# An antibody interface on a DUF3223 domain

A tryptophan in a loop just beyond a helix was the most distinctive residue of the site on the target, a DUF3223 domain-containing protein from Pseudomonadota. The binder was an antibody Fv, and each variant was made from the running best and compared with it. All structures and mutational effects came from computation, with none measured by experiment.

Target sequence: MAKKVTVKSGTVYTTLGAAQAYFDALREGTAIEGKLSDPDRSDVLDIYHRYCQLDSWAGEVKDTVDVVAVWDNRQRGRGQYAQTKTFAVVSESGERSIFSIGKALAKIAV

Starting design: VH: DVQLKQSGSSLVQPSQSLSVTCTVSGFSLSSSSVHWVRQSPGKGLEWLGVIYGLGSTEYNAAFISRLSITKDNSKSQVFFKMNSLQARDTAIYYCAREVKYSENISPIVYWGQGTSVTVSS VL: DIQVTQTPSSLSASLGGKVTITCKTSQDIEYDLAWYQHKPGKGPRLLIHYTSNLEPGIPSRFSGSGSGRDYSFSISNLEPEDIATYYCLQDFAGYTFGGGTKLEIK

Co-folded model of the target and the binder:
Amino acid sequence: MAKKVTVKSGTVYTTLGAAQAYFDALREGTAIEGKLSDPDRSDVLDIYHRYCQLDSWAGEVKDTVDVVAVWDNRQRGRGQYAQTKTFAVVSESGERSIFSIGKALAKIAV
Amino acid sequence: DVQLKQSGSSLVQPSQSLSVTCTVSGFSLSSSSVHWVRQSPGKGLEWLGVIYGLGSTEYNAAFISRLSITKDNSKSQVFFKMNSLQARDTAIYYCAREVKYSENISPIVYWGQGTSVTVSS
Amino acid sequence: DIQVTQTPSSLSASLGGKVTITCKTSQDIEYDLAWYQHKPGKGPRLLIHYTSNLEPGIPSRFSGSGSGRDYSFSISNLEPEDIATYYCLQDFAGYTFGGGTKLEIK
Repeated sequence: MAKKVTVKSGTVYTTLGAAQAYFDALREGTAIEGKLSDPDRSDVLDIYHRYCQLDSWAGEVKDTVDVVAVWDNRQRGRGQYAQTKTFAVVSESGERSIFSIGKALAKIAV
Repeated sequence: DVQLKQSGSSLVQPSQSLSVTCTVSGFSLSSSSVHWVRQSPGKGLEWLGVIYGLGSTEYNAAFISRLSITKDNSKSQVFFKMNSLQARDTAIYYCAREVKYSENISPIVYWGQGTSVTVSS
Repeated sequence: DIQVTQTPSSLSASLGGKVTITCKTSQDIEYDLAWYQHKPGKGPRLLIHYTSNLEPGIPSRFSGSGSGRDYSFSISNLEPEDIATYYCLQDFAGYTFGGGTKLEIK
């Protein structure tokens, strides 16, 4: 009935909502420019790459090594002033790409 | 010049199949997703499914048992097939292209002209 | 599946007036909501993506806002060409149109 999410560390979230609640709390609890530690780092990197493969995202950053929390100003950065915290993946060369963990979890849930 | 051109209108008998071809230009099917949407008198717009650039598909759960979306990248054609049509399936069927504006933001932007499908009684 | 409830189902308003349409979703969709205009005999037209971003060529009298589960779309200074049916679409998880709002102008 409810879609599940399984992550690289082996944790199984029995509902999409449970997975989203965990990773939302993780994101909000991570300081801006703070890095995730394993197993959360490895789980989020895995989620990112699974999402990119399913959604045919051509701009996928390869060889990712870290996840950091950053501000996402795309929504309404000017005039809103309430910036949205998001995760960004970081490559070995320092290339970054923000992504929505909630949307990624929705795409990979089965 | 992005264009999506659909095969013409159909009159379909109940229980028969509908096939619509969407021929695209101005973009590559290998790197773009194409959606199918219908507009019916009673329900307005309904999303039916998508075929992604790499060829995977996603379908509306209400239609998954009778819907197939395939494509031929070299011919720039997307093929929509729906089986077991009934009167409630009378609608205008559209193919439409999503555009990647940025990470996670890929709205459906370009639409075909529509294919009017009438299921006779 | 994400349910989308669009209200109202129809509106009647005066030229030069303002209307507001709302879409409520069954879960947070993180701003992944678009607004479409649909006129008879034509394909849908994207007006706004990602809650509030106007498409090229769309007049600034069209606007969108919202967050979480609650989203709004407004047309100010109504003109005769605004007669249409309007739909929201969420694309956060799957794809779900709202039920539509038929706008008439007196």

Numbering ran sequentially along each chain and followed no antibody scheme. In the starting model, heavy Lys100 and Glu103 of CDR-H3 lay against that tryptophan, target Trp57. Light Asp32 and Asp91 formed salt bridges with target Lys103, while heavy Tyr52 and Glu58 engaged target Lys107, a helical turn further on.

## The light-chain loops and neighbouring CDR-H3

Mutating light Tyr50 to Lys was predicted to be damaging. Neither side chain kept a consistent contact with the target from this CDR-L2 position, although the salt bridge between light Asp91 and target Lys103 disappeared. An added positive charge may have been unwelcome near a basic surface, but the contacts did not establish a cause. The starting design remained the running best.

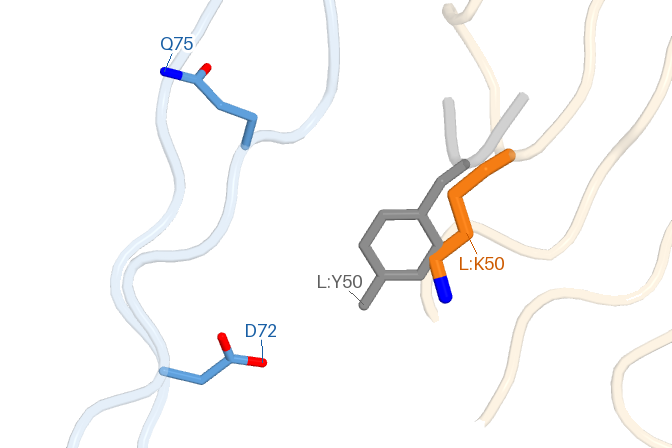
Light Tyr50 to Lys is shown near target Asp72 and Gln75, with the old side chain in gray, the new one in orange and target residues in blue. In every panel, a dashed line is a polar contact in that particular model; the text goes by what most predictions agree on, which may be fewer bonds.

A variant combining light Glu30 to His with light Phe92 to Ser was predicted to be severely damaging and was discarded. In CDR-L1, Glu30 had hydrogen-bonded to target Ser100 despite lying near the like charge of target Asp24, whereas histidine only grazed target Asp24 and Arg27. In CDR-L3, Phe92 had covered target Gly102 and Lys103, which serine scarcely reached. Glycine leaves room on a helix for a flat ring, so the lost packing was a plausible cause, though the mutations were not tested separately.

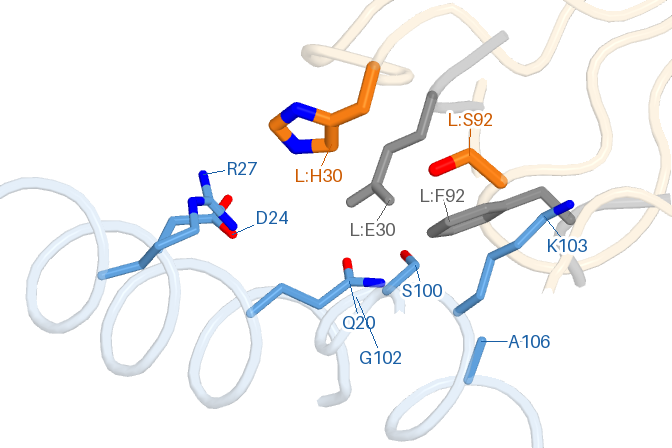
Light Glu30 to His and Phe92 to Ser are shown with target Asp24, Arg27, Ser100, Gly102 and Lys103.

Heavy Lys100 to Val was predicted to be tolerated. The long lysine side chain had rested on target Trp57, while the shorter valine made no lasting contact. The light Asp91 salt bridge was also lost, but heavy Ile105 settled against target Arg74, perhaps in compensation. With no net gain, lysine was retained.

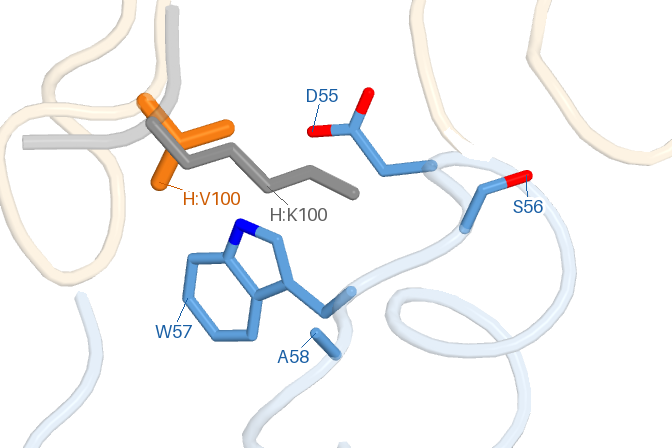
Heavy Lys100 to Val is shown beside target Asp55, Ser56, Trp57 and Ala58.

For light Asp91 to Val, in CDR-L3, the prediction was a tolerated change. The salt bridge to target Lys103 gave way to a glancing contact, and packing was lost between light Asp32 and that lysine and between heavy Asn104 and target Ser100. Heavy Ile105 again moved against target Arg74. The salt bridge thus seemed dispensable in this background, but the mutation was not adopted.

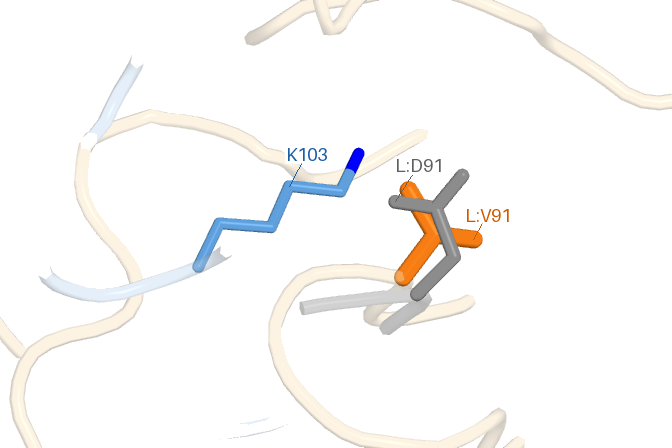
Light Asp91 to Val is shown with target Lys103.

Changing light Tyr50 to Phe was predicted to be tolerated. Unlike the tyrosine, the phenylalanine lay against target Arg76, yet this brought no clear benefit and the running best was unchanged. Taken with the lysine variant, the result suggested that the hydroxyl was expendable and that a neutral ring suited the position better than a positive charge.

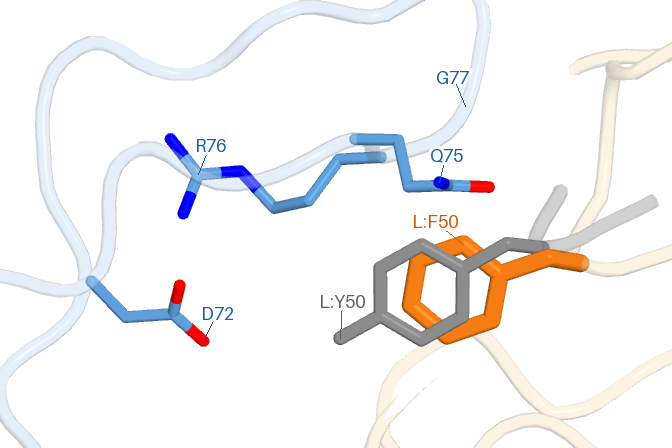
Light Tyr50 to Phe is shown near target Asp72, Gln75, Arg76 and Gly77.

## The heavy chain along the Trp57 loop

Together, heavy Tyr52 to Lys and heavy Glu103 to Tyr were predicted to be damaging. In CDR-H2, Tyr52 had hydrogen-bonded to target Lys107, and its replacement set a positive charge beside that lysine. Heavy Tyr103 kept the contact with target Trp57 and the backbone bond to target Arg74, exchanging a hydrogen bond to target Ser97 for packing against target Ile98 and Phe99. Heavy Asn104 also lost its packing with target Ser100. Charge repulsion was a likely contributor, although neither mutation was isolated, and both were dropped.

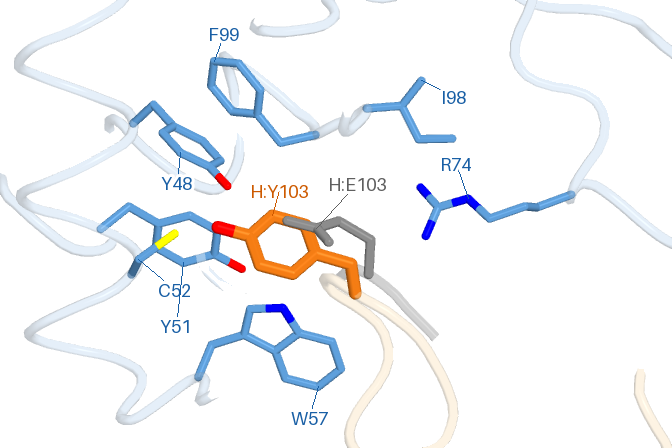
Heavy Glu103 to Tyr is shown among target Tyr51, Trp57, Arg74, Ile98 and Phe99.

Heavy Glu103 to Gln was predicted to be advantageous and gave a new running best. Glutamine preserved the packing against target Trp57 and the backbone bond to target Arg74. It gave up the hydrogen bond to target Ser97, formed one to Trp57 and reached target Phe99, while light Tyr31 gained contact with target Ala82. A neutral amide costs less to bury than a carboxylate of similar size, which may explain its fit in these aromatic surroundings.

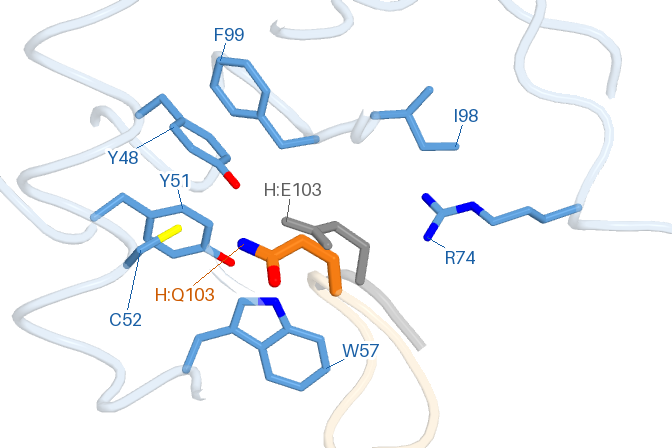
Heavy Glu103 to Gln is shown among target Tyr51, Trp57, Arg74, Ile98 and Phe99.

In CDR-H2, mutating heavy Leu54 to Arg was predicted to be advantageous. Leucine had offered only a backbone hydrogen bond to target Ser56. Arginine bonded to that serine and to the backbone of target Cys52, and stretched along target Leu54 and Asp55. Heavy Ser33, Tyr52 and Gly53 also gained contacts with target Asp55.

Because a helix end exposes carbonyl oxygens, a long, positively charged donor was probably well suited here. The gains apparently outweighed the nearby charge of target Lys62 and several losses: heavy Lys100 released the backbone of target Asp55, and heavy Gln103 lost its bond to target Trp57 and its contact with target Phe99. Heavy Arg54 joined Gln103 in the running best.

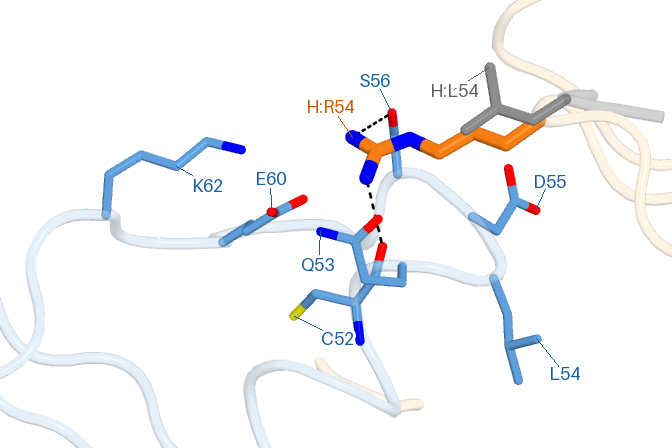
Heavy Leu54 to Arg is shown with target Cys52, Leu54, Asp55, Ser56 and Lys62.

The CDR-H3 mutation of heavy Asn104 to Ile was predicted to be tolerated. Asparagine had hydrogen-bonded to target Arg74 and leaned on target Ser100, whereas isoleucine met the hydrophobic target residues Ile98 and Phe99. The backbone bond to target Lys103 survived, although light Asp91 lost its own backbone bond and salt bridge to that lysine. Nonpolar gains appeared to balance polar losses, and asparagine stayed.

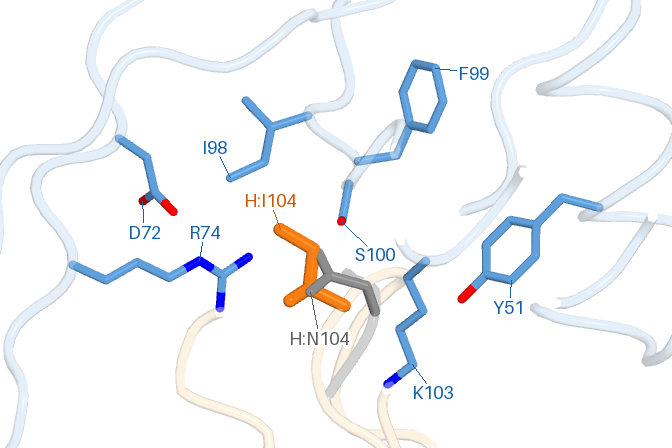
Heavy Asn104 to Ile is shown with target Arg74, Ile98, Phe99, Ser100 and Lys103.

Heavy Lys100 to Pro was predicted to be damaging and was not kept. By this stage the lysine formed a salt bridge with target Asp55 and lay across target Ser56 and Trp57. Proline maintained none of this, and the contacts of heavy Ser33, Tyr52 and Gly53 with target Asp55 vanished too. Since valine had been tolerated earlier, the lysine may have mattered more once it paired with the aspartate, or proline may have distorted the loop.

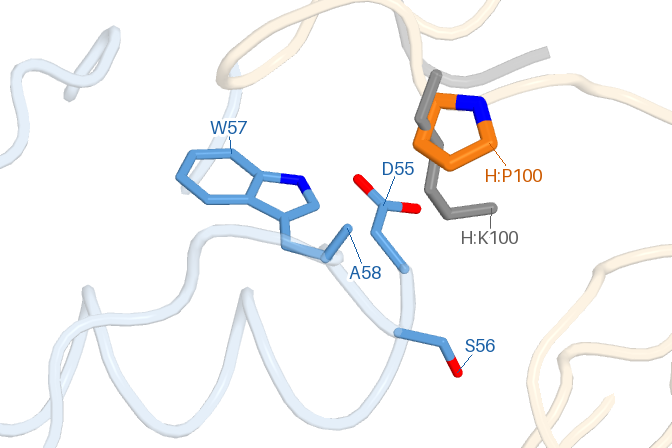
Heavy Lys100 to Pro is shown beside target Asp55, Ser56, Trp57 and Ala58.

Pairing heavy Tyr52 to Asp with heavy Ser56 to Gly was predicted to be severely damaging. The tyrosine had spanned target Asp55 and Lys107, but aspartate merely brushed target Leu54, and glycine lost the serine's faint contact with that leucine. Heavy Ser33 and Gly53 released target Asp55 and heavy Arg54 no longer lay against target Leu54, although heavy Lys100 and Gln103 recovered earlier contacts. Replacing a ring with an acid near target Asp55 may have been responsible, as may the flexibility of glycine. Neither mutation was carried forward.

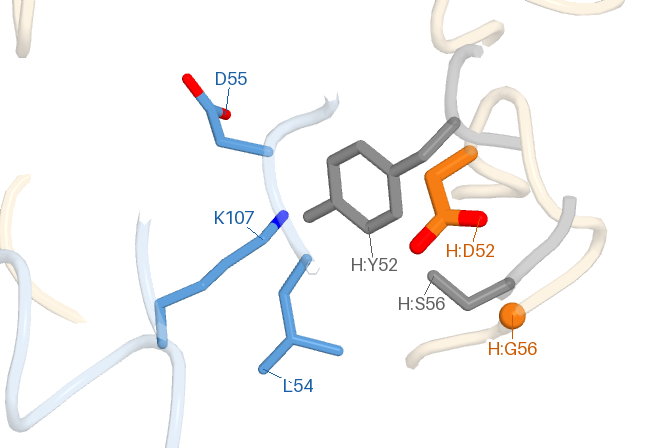
Heavy Tyr52 to Asp and Ser56 to Gly are shown with target Leu54, Asp55 and Lys107.

In CDR-H1, the combination of heavy Ser31 to Phe and heavy Ser33 to Asp was predicted to be damaging. Ser31 had only skimmed target Asp55, and phenylalanine found no stable partner. Ser33 had hydrogen-bonded to the same aspartate, a role that a second carboxylate would be expected to fill poorly. Heavy Tyr52, Gly53 and Arg54 also lost contacts with it, despite gains elsewhere that included a bond from heavy Arg54 to the backbone of target Gln53. The share of each mutation remained uncertain, and the running best stood.

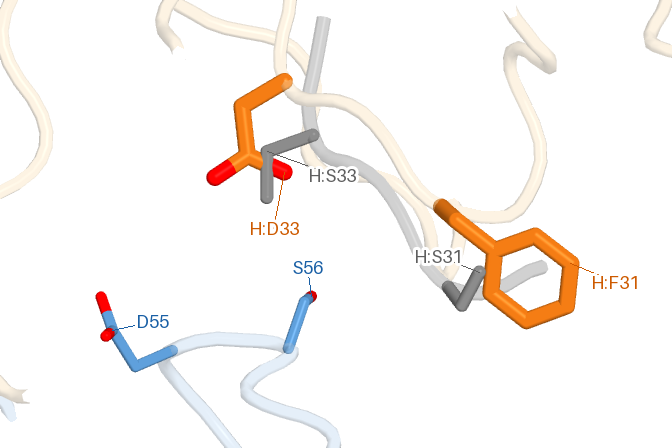
Heavy Ser31 to Phe and Ser33 to Asp are shown with target Asp55 and Ser56.

## The helix bearing Lys103 and Lys107

Light Tyr95 to Met, in CDR-L3, was predicted to be damaging and was set aside. In the running best, the tyrosine hydrogen-bonded to target Lys107, whereas methionine made no persistent contact. Light Asp32 also lost its packing against target Lys103, and heavy Asn104 switched its hydrogen bond from target Arg74 to the backbone of target Ser100. The position probably benefited from a hydroxyl held out on a rigid ring.

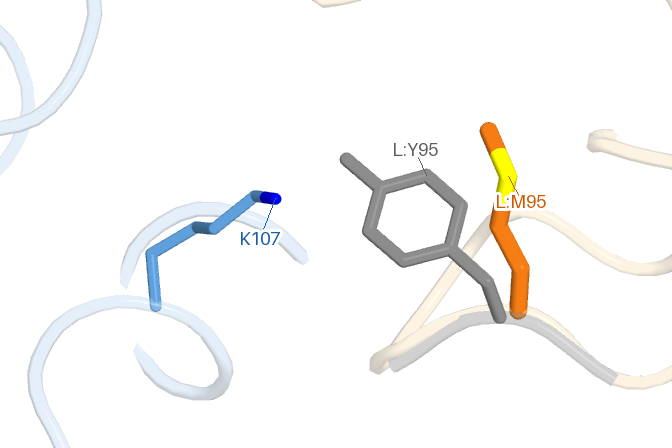
Light Tyr95 to Met is shown with target Lys107.

When light Asp91 to Val was repeated in the presence of heavy Arg54 and Gln103, it was predicted to be damaging. Aspartate now held target Lys103 through a backbone hydrogen bond as well as the salt bridge, and valine kept neither. Heavy Gly53 lost its bond to target Asp55, while heavy Asn104 shifted from target Arg74 towards target Tyr51 and Phe99. The fuller engagement of the lysine may explain why a previously tolerated mutation carried a cost here. Aspartate was retained.

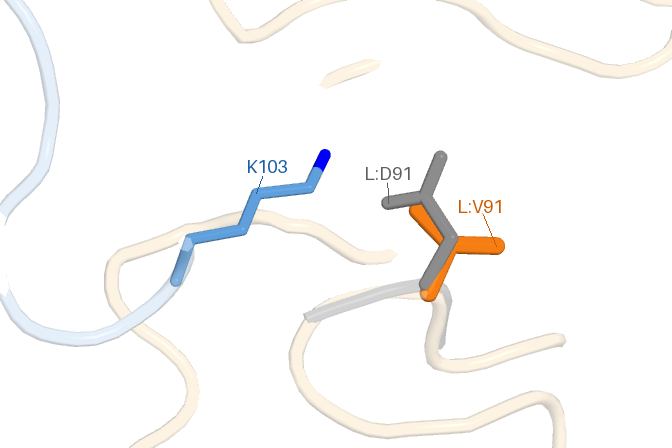
Light Asp91 to Val is shown next to target Lys103.

A variant carrying heavy Tyr52 to Trp and light Asp32 to Ser was predicted to be advantageous, and both mutations were adopted. Tryptophan gave up the hydrogen bond to target Lys107 but spread across target Leu54, Asp55, Trp57 and Lys107. In CDR-L1, serine kept only a marginal contact with target Lys103 in place of the aspartate's packing and salt bridge. Also lost were the heavy Ser33 bond to target Asp55, the heavy Glu58 salt bridge to target Lys107 and the light Asp91 backbone bond to target Lys103. The broad indole plausibly outweighed these polar losses, although no variant separated its effect from that of the serine.

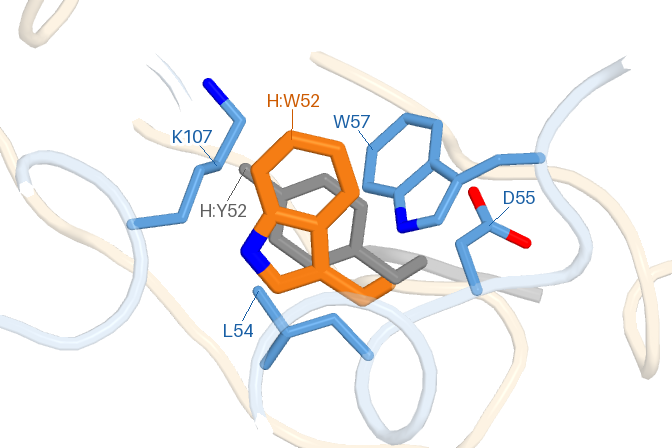
Heavy Tyr52 to Trp is shown with target Leu54, Asp55, Trp57 and Lys107.

## The interface as a whole

The best design overall carried heavy Tyr52 to Trp, Leu54 to Arg and Glu103 to Gln, together with light Asp32 to Ser. This combination was predicted to be strongly advantageous relative to the start, and its interface was modelled with confidence.

Final design: VH: DVQLKQSGSSLVQPSQSLSVTCTVSGFSLSSSSVHWVRQSPGKGLEWLGVIWGRGSTEYNAAFISRLSITKDNSKSQVFFKMNSLQARDTAIYYCAREVKYSQNISPIVYWGQGTSVTVSS VL: DIQVTQTPSSLSASLGGKVTITCKTSQDIEYSLAWYQHKPGKGPRLLIHYTSNLEPGIPSRFSGSGSGRDYSFSISNLEPEDIATYYCLQDFAGYTFGGGTKLEIK

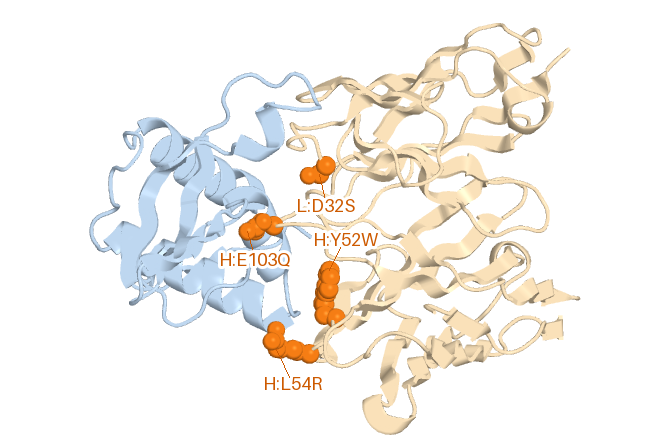
The whole final complex is shown with the target in pale blue, the binder in pale orange and the side chains that differ from the start as orange spheres.

The predictions favored a binder that enclosed the target's helix end and loop from Cys52 to Trp57. That meant arginine at heavy position 54 to reach the target backbone, neutral glutamine at heavy 103 and, on the evidence of paired mutations, a large aromatic residue at heavy 52. Heavy Lys100 supplied a countercharge for target Asp55. On the lysine-bearing helix, the predictions favored keeping an acid at light 91, tyrosine at light 95 and probably a ring at light 92, whereas the acid at light 32 was not essential. Light 50 accepted phenylalanine and heavy 104 accepted isoleucine, both without predicted gain.

The predictions disfavored proline at heavy 100 and lysine at light 50. With less certainty, because the mutations came in pairs, they also argued against either charge at heavy 52 and against new acids facing target Asp55.